# Mutating an antibody Fv against an ACT domain protein

The target is an amino acid-binding ACT domain protein from Vulcanisaeta.

Target sequence: MSTGANFLRMIEDMQRLFTKLYDLAMTIQGGVFIIHVAIPNEPGTLGRVLTTIEAATGLNLLLAYAYGWPGEAIGYALLVYPAGNSDEMGKKLVEASKSAGAIILGAYKIENKML

Starting Fv, numbered sequentially along each chain: VH: EVQLVESGGGLVQPGGSLRLSCAASGFTFSIQTMNWVRQAPGKGLEWVGEILSIFADYTTHYAESVKGRFTISRDDSKNSLYLQMNSLKTEDTAVYYCARTQRFKSLEDEDEKDKNPWGQGTTVTVSS VL: DIVMTQTPLSLSVTPGQPASISCKSSQSLQNSGGNTYLNWVLQKPGQSPQRLIYEVSNRASGVPDRFSGSGSGTDFTLKISRVEAEDVGVYYCMQDIARLTFGQGTKLEIK

This is the structural model for those sequences.
């Protein structure tokens, strides 16, 4: 009977999401791309977005956080990819997301510091 | 259009306290690092300190000359940056500016050349 | 902290003549993604600082094309091809790859 303990652990992990994104950006050469999307809340929609992004960019997904409620028409996802040395890849990421039917709520590059 | 408006400056005696504010608009304030920079009369620009975004747990860093006396805070719900100055010295006399350091570069916004990251400043005078 | 060193600290120029200001940083200003975080800022007499050049060579909006920036790594240059009376003020290089640091400033005056 640890259902309550597992749920509290999940909440704690979600509360650390922003810190984890920053930690990823600080450890990945070239930083990361973060994209926040609205998508139809329907089966298979997130999978098509992810497949379309991979096909267009070849980027490996580092972190995904998807959320939505039953009965709502719109679901959401926060997706994180390695940025590398190419700002052009960020534009491809955005274009691929839109072509897969996602609405971009925010799209950013977080740059790490190499001091 | 980025706007940064500093306020709260004034005349204060040595050992006194003063709180500065900076109101921000025209960009997503909550994701960017914010800075305080000062300029003493006839001198160059001097960094005072920074406060990072929620992504870095609002971590603060300070110039050695103000450490322990100044505290930077922010309220992202109000798009506002603050500087609490305690134990003020005559050497703290300056015009104080807030300034943005961009850590999140938009993949969609191409108009960065239209954005000046400097405010107009607010004057602090510390004298007997 | 990254030390920014400007030369010269003072510059007196006949109107219509070129001017050049050098800035050196104690560390590379290029991040792992290839972007270089060197800025030039102008403070005209009695005014607040205003951005002139960002990312080495990009002019801010409203900045005339007689201003140009160049350089890489640790060595940077601001050039004014034909100095005009409204160009008087103090020019600072600054970096924002880390905690903000500034050059000492170069005061530009008209002869």
């Amino acid at each position: 009977m640890s259902t309550g303990a597992n749920f509290l652990r999940m909440i704690e992990d979600m509360q650390r999401l922003f810190t984890k994104l920053y930690d990823l950006a600080m450890t990945i050469q070239g930083g990361v791309f973060i994209i926040h999307v609205a998508i139809p809340n329907e089966p298979g929609t997130l999978g098509r977005v992810l497949t379309t992004i991979e096909a267009a960019t070849g980027l490996n997904l580092l972190l995904a956080y998807a959320y939505g409620w039953p009965g709502e028409a719109i679901g959401y996802a926060l997706l994180v990819y390695p940025a590398g040395n190419s700002d052009e890849m960020g534009k491809k990421l955005v274009e691929a997301s839109k072509s897969a039917g996602a609405i971009i709520l925010g799209a950013y590059k977080i740059e790490n510091k190499m001091l | 259009e980025v706007q940064l408006v500093e306020s709260g400056g004034g005349l204060v005696q040595p050992g006194g306290s003063l709180r500065l504010s900076c109101a921000a608009s025209g960009f997503t304030f909550s994701i960017q690092t914010m800075n305080w920079v000062r300029q003493a009369p006839g001198k160059g620009l001097e960094w005072v300190g920074e406060i990072l975004s929620i992504f870095a747990d609002y971590t603060t860093h300070y110039a050695e000359s103000v450490k322990g006396r100044f505290t930077i805070s922010r309220d992202d719900s109000k798009n506002s940056l603050y500087l609490q100055m305690n134990s003020l010295k005559t050497e703290d006399t300056a015009v104080y500016y807030c300034a943005r350091t961009q850590r999140f570069k938009s993949l969609e916004d191409e108009d960065e050349k239209d954005k000046n990251p400097w405010g107009q400043g607010t004057t602090v005078t510390v004298s007997s | 902290d990254i030390v920014m060193t400007q030369t010269p600290l003072s510059l007196s120029v006949t109107p219509g003549q070129p001017a050049s200001i050098s800035c050196k940083s104690s560390q590379s200003l290029q991040n792992s993604g290839g972007n270089t975080y060197l800025n030039w800022v102008l403070q005209k007499p009695g005014q607040s600082p205003q951005r002139l050049i960002y990312e080495v060579s990009n002019r801010a909006s409203g900045v005339p094309d007689r201003f140009s920036g160049s350089g890489s790594g640790t060595d940077f240059t601001l050039k004014i091809s034909r100095v005009e009376a409204e160009d008087v003020g103090v020019y600072y290089c600054m970096q924002d790859i880390a905690r903000l640091t500034f050059g000492q400033g170069t005061k530009l005056e008209i002869k």

Every structure and binding effect described here is a computational prediction, not a measurement.

## Step 1: heavy arginine 103 to leucine

Binding-wise, the variant taking heavy arginine 103 to leucine is predicted to be improved. In CDR-H3, the arginine lies against target Lys113, close to a like charge. Leucine instead meets target Tyr22, where heavy Leu52 also replaces heavy Phe55 as a packing partner, while light Asn31 picks up target Lys113. Relief of repulsion and new hydrophobic contact probably both help. This variant becomes the current lead.

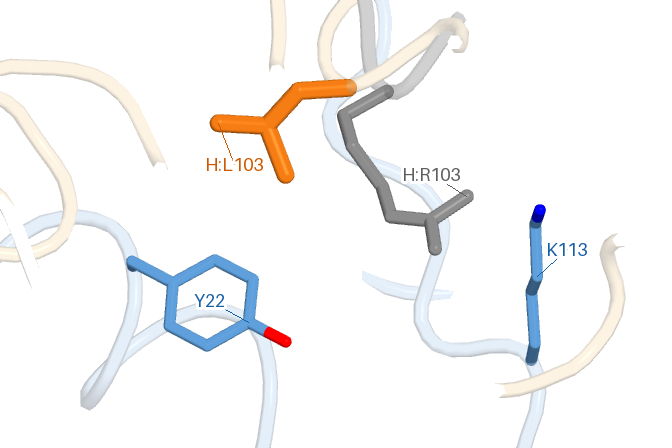
Heavy arginine 103 to leucine, with the old side chain gray, the new one orange, and target Tyr22 and Lys113 blue. These views use one predicted model apiece and draw its polar contacts as dashes; the text counts only contacts that most of the models share.

## Step 2: heavy serine 106 to glutamate

For heavy serine 106 to glutamate, the computed call on binding is unfavorable. Either CDR-H3 residue rests on target Tyr108, but heavy Glu108 loses its packing with target Ala107, and heavy Asp57 with target Thr19. The longer side chain may shift the fit without finding a new partner. Serine stays.

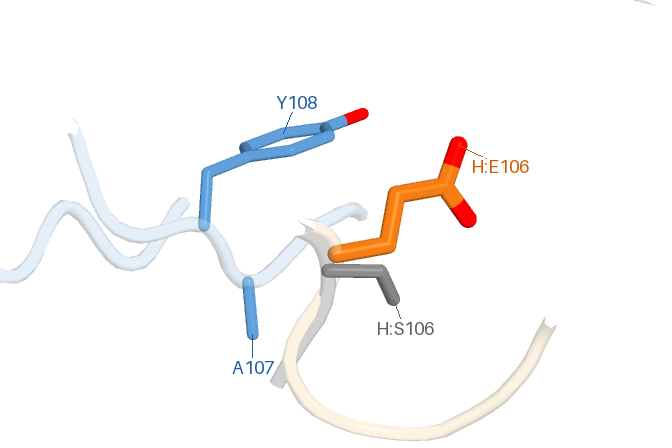
Heavy serine 106 to glutamate, with target Ala107 and Tyr108.

## Step 3: heavy aspartate 57 to serine

Predicted affinity after mutating heavy aspartate 57 to serine is essentially unchanged. The CDR-H2 aspartate lies against target Thr19, which serine only grazes, and the salt bridge from heavy Glu110 to target Lys91 also goes. Neither contact seems to contribute much. The current lead keeps aspartate.

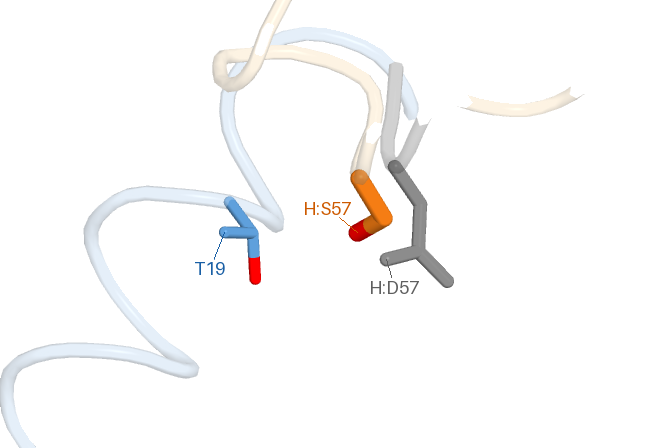
Heavy aspartate 57 to serine, with target Thr19.

## Step 4: heavy alanine 56 to valine

The predicted verdict on heavy alanine 56 to valine is an impaired binder. Both residues touch target Tyr22, but the surrounding CDR-H2 loosens: heavy Leu52, Phe55 and Asp57 come away from target Tyr22, Leu21 and Thr19, respectively. Branching so close to the backbone may crowd a spot that suits a methyl group. Alanine stays.

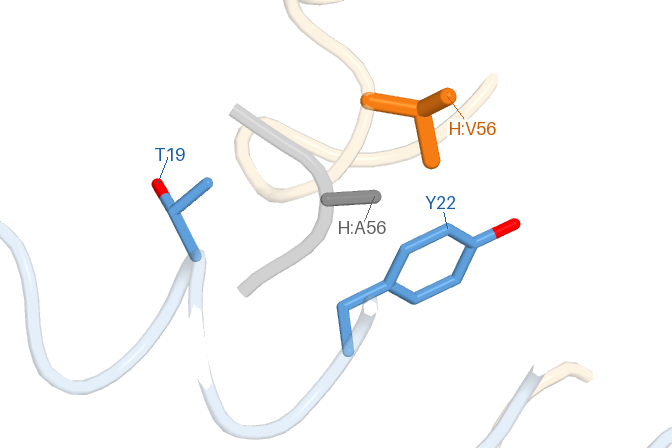
Heavy alanine 56 to valine, with target Thr19 and Tyr22.

## Step 5: heavy isoleucine 54 to lysine

Think of heavy isoleucine 54 to lysine as a downgrade to modelled binding. Isoleucine only brushes target Thr19, and lysine scarcely reaches target Gln15, so the cost looks indirect. The same CDR-H2 packing disappears as in step 4, and gains elsewhere, including a salt bridge from light Asp96 to target Lys113, apparently fail to compensate. The mutation is dropped.

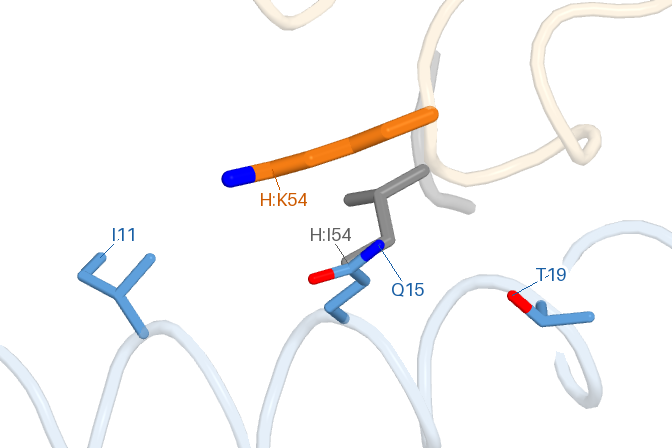
Heavy isoleucine 54 to lysine, with target Ile11, Gln15 and Thr19.

## Step 6: heavy isoleucine 31 to leucine

In predicted binding, the heavy isoleucine 31 to leucine variant is improved. Both isomers reach from CDR-H1 onto target Tyr108, and the salt bridge from heavy Glu110 to target Lys91 is lost, so the contacts do not explain the gain. Leucine's shape may simply suit the ring better. It joins heavy Leu103 in the current lead.

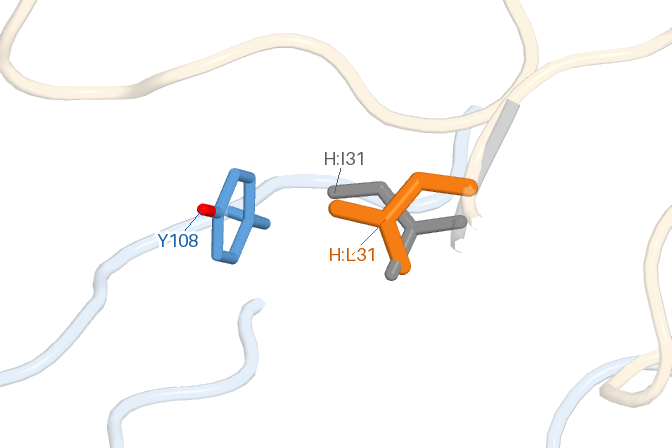
Heavy isoleucine 31 to leucine, with target Tyr108.

## Step 7: heavy serine 106 to aspartate

Evaluated for binding, heavy serine 106 to aspartate draws a neutral prediction. Contact with target Tyr108 persists, and heavy Glu110 regains target Lys91 while heavy Glu108 slips off target Ala107. Since aspartate is tolerated, glutamate's trouble here is probably more about length than charge. The current lead retains serine.

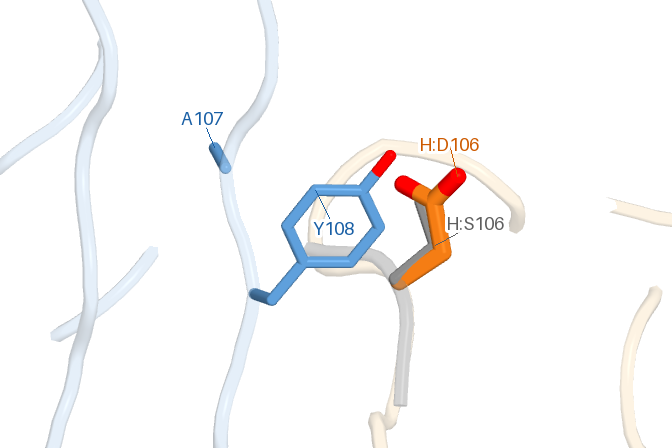
Heavy serine 106 to aspartate, with target Ala107 and Tyr108.

## Step 8: heavy leucine 103 to glutamine

Expected affinity after mutating heavy leucine 103 to glutamine is reduced. Glutamine still reaches target Tyr22, but heavy Leu52 leaves that ring and heavy Asp57 leaves target Thr19. Glutamine is also uncharged, which suggests that leucine's greasy surface matters beyond removing arginine's charge. Leucine stays.

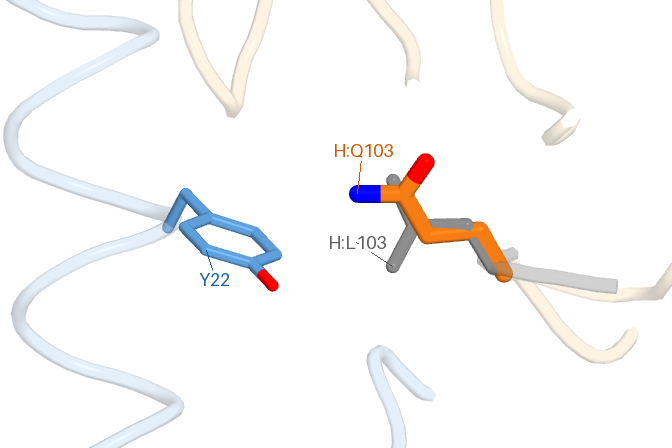
Heavy leucine 103 to glutamine, with target Tyr22.

## Step 9: heavy glutamate 108 to phenylalanine

For heavy glutamate 108 to phenylalanine, the computed verdict is a severely impaired binder. This CDR-H3 glutamate lies along target Ile104 and Ala107 and forms a salt bridge with target Lys98. Phenylalanine contacts target Val94 and Ala107, but its packing seems a poor exchange for the charge pair. Heavy Leu52 also loses target Tyr22. Glutamate is retained.

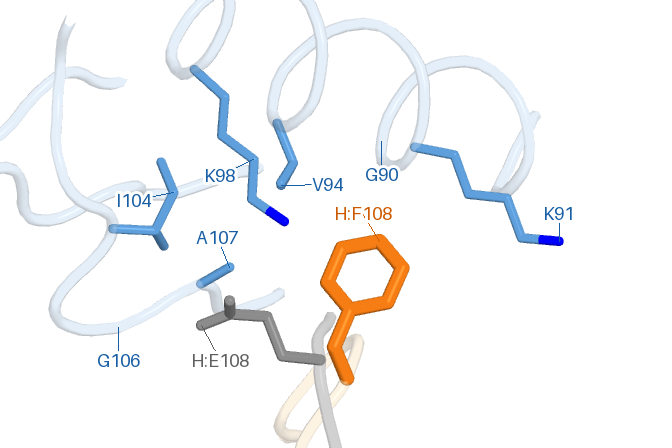
Heavy glutamate 108 to phenylalanine, with target residues including Val94, Lys98, Ile104 and Ala107.

## Step 10: heavy leucine 107 to tyrosine

Consider heavy leucine 107 to tyrosine a major downgrade to predicted binding. This CDR-H3 leucine nestles between helix and sheet, among target Phe33, Gly90, Val94, Ala107 and Tyr108, with a main-chain hydrogen bond to that alanine. The tyrosine variant cannot be placed reliably, so its contacts are unknown, though the ring is plausibly too large for the pocket. Leucine stays.

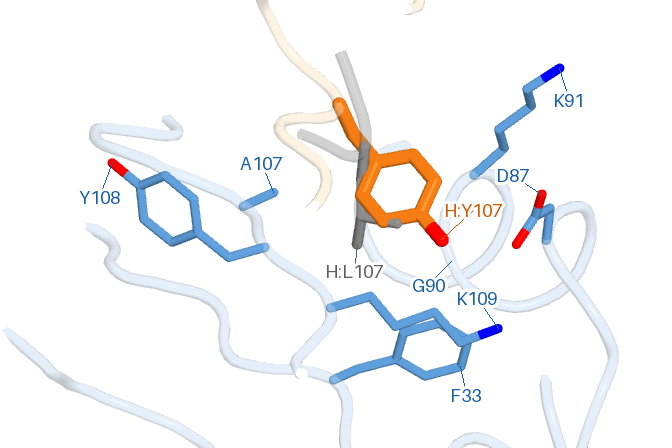
Heavy leucine 107 to tyrosine, with target residues including Phe33, Gly90, Ala107 and Tyr108.

## Step 11: heavy leucine 107 to isoleucine

As for binding, the heavy leucine 107 to isoleucine variant is modelled as about unchanged. Isoleucine preserves the pocket contacts and the main-chain bond, and also touches target Lys91. CDR-H2 gains backbone hydrogen bonds and heavy Phe104 reaches target Ile34, while heavy Glu108 lifts off target Ile104 and Ala107. The pocket appears to accept an aliphatic residue of equal size, but the current lead is not replaced.

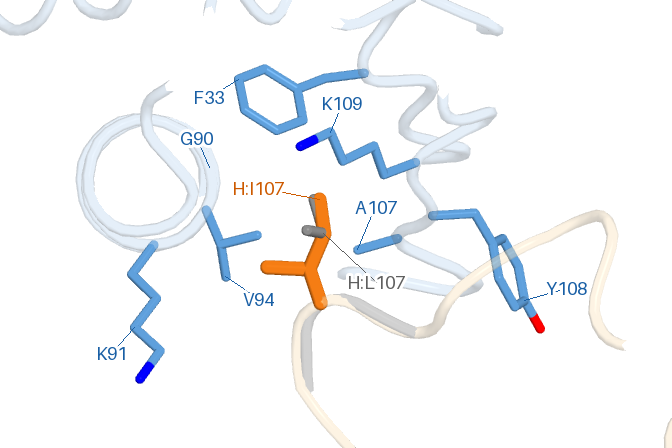
Heavy leucine 107 to isoleucine, with target residues including Phe33, Lys91, Val94 and Ala107.

## Step 12: heavy glutamate 108 to aspartate

On heavy glutamate 108 to aspartate, the computed binding call is strongly unfavorable. Aspartate keeps the charge but, being a methylene shorter, misses target Lys98 and only skims target Val94, Ile104 and Ala107. Heavy Asp57 also loses target Thr19. Taken with the phenylalanine result, this suggests the position needs both charge and reach. Glutamate stays.

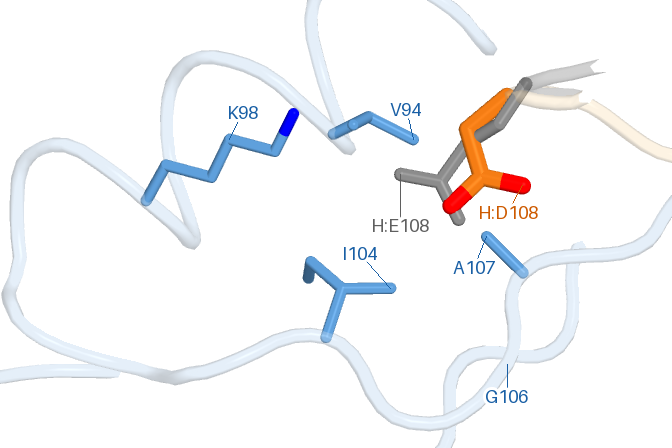
Heavy glutamate 108 to aspartate, with target residues including Val94, Lys98, Ile104 and Ala107.

## Step 13: light tyrosine 37 to glutamine

Modelled affinity after mutating light tyrosine 37 to glutamine is sharply reduced. The CDR-L1 tyrosine hydrogen-bonds to target Glu111 and leans on target Lys113, whereas glutamine bonds to target Asn112 instead. Some contacts form elsewhere, but heavy Leu52, Asp57 and Glu108 all lose packing. A rigid ring with a polar tip may help seat the whole Fv. The mutation is dropped.

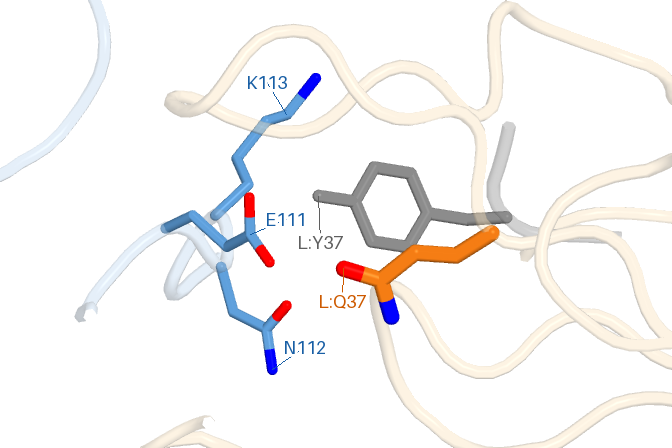
Light tyrosine 37 to glutamine, with target Glu111, Asn112 and Lys113.

## Step 14: heavy leucine 107 to phenylalanine

The predicted verdict for heavy leucine 107 to phenylalanine is a greatly impaired binder. Leucine's fit beside target Phe33 and Val94 gives way to a model too uncertain to interpret. Phenylalanine fares like tyrosine despite lacking the hydroxyl, which points to the ring's bulk and shape. Leucine stays.

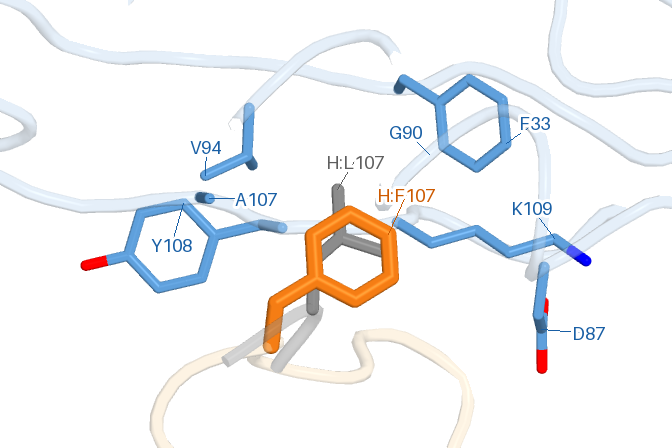
Heavy leucine 107 to phenylalanine, with target residues including Phe33, Gly90, Val94 and Tyr108.

## The final design and what the target favors

The best design combines heavy arginine 103 to leucine with heavy isoleucine 31 to leucine. It is predicted to bind far better than the start, with moderate confidence in the modelled interface.

Final Fv: VH: EVQLVESGGGLVQPGGSLRLSCAASGFTFSLQTMNWVRQAPGKGLEWVGEILSIFADYTTHYAESVKGRFTISRDDSKNSLYLQMNSLKTEDTAVYYCARTQLFKSLEDEDEKDKNPWGQGTTVTVSS VL: DIVMTQTPLSLSVTPGQPASISCKSSQSLQNSGGNTYLNWVLQKPGQSPQRLIYEVSNRASGVPDRFSGSGSGTDFTLKISRVEAEDVGVYYCMQDIARLTFGQGTKLEIK

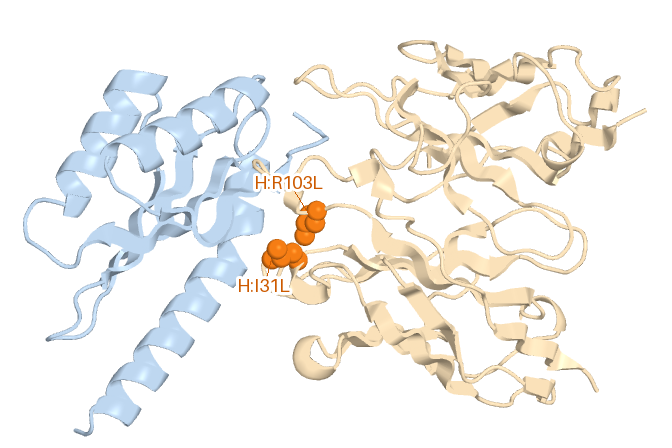
The final complex, with the target pale blue, the binder pale orange, and heavy Leu31 and Leu103 as orange spheres.

The predictions favor a binder anchored by CDR-H3, with leucine or isoleucine at heavy 107 in the pocket and glutamate at heavy 108 reaching target Lys98. Heavy Phe104 adds packing on target Tyr108 and Ile110, and heavy Lys105 pairs with target Asp87, although neither position is varied here.

Around that anchor, they favor leucine at heavy 31 against target Tyr108, leucine at heavy 103 and a small alanine at heavy 56 against target Tyr22, and tyrosine at light 37 beside target Glu111 and Lys113. Heavy 57 and 106 each accept serine or aspartate.

They weigh most heavily against aromatic rings at heavy 107, a shorter acid or phenylalanine at heavy 108, and glutamine at light 37. They also disfavor arginine or glutamine at heavy 103, lysine at heavy 54, valine at heavy 56 and glutamate at heavy 106.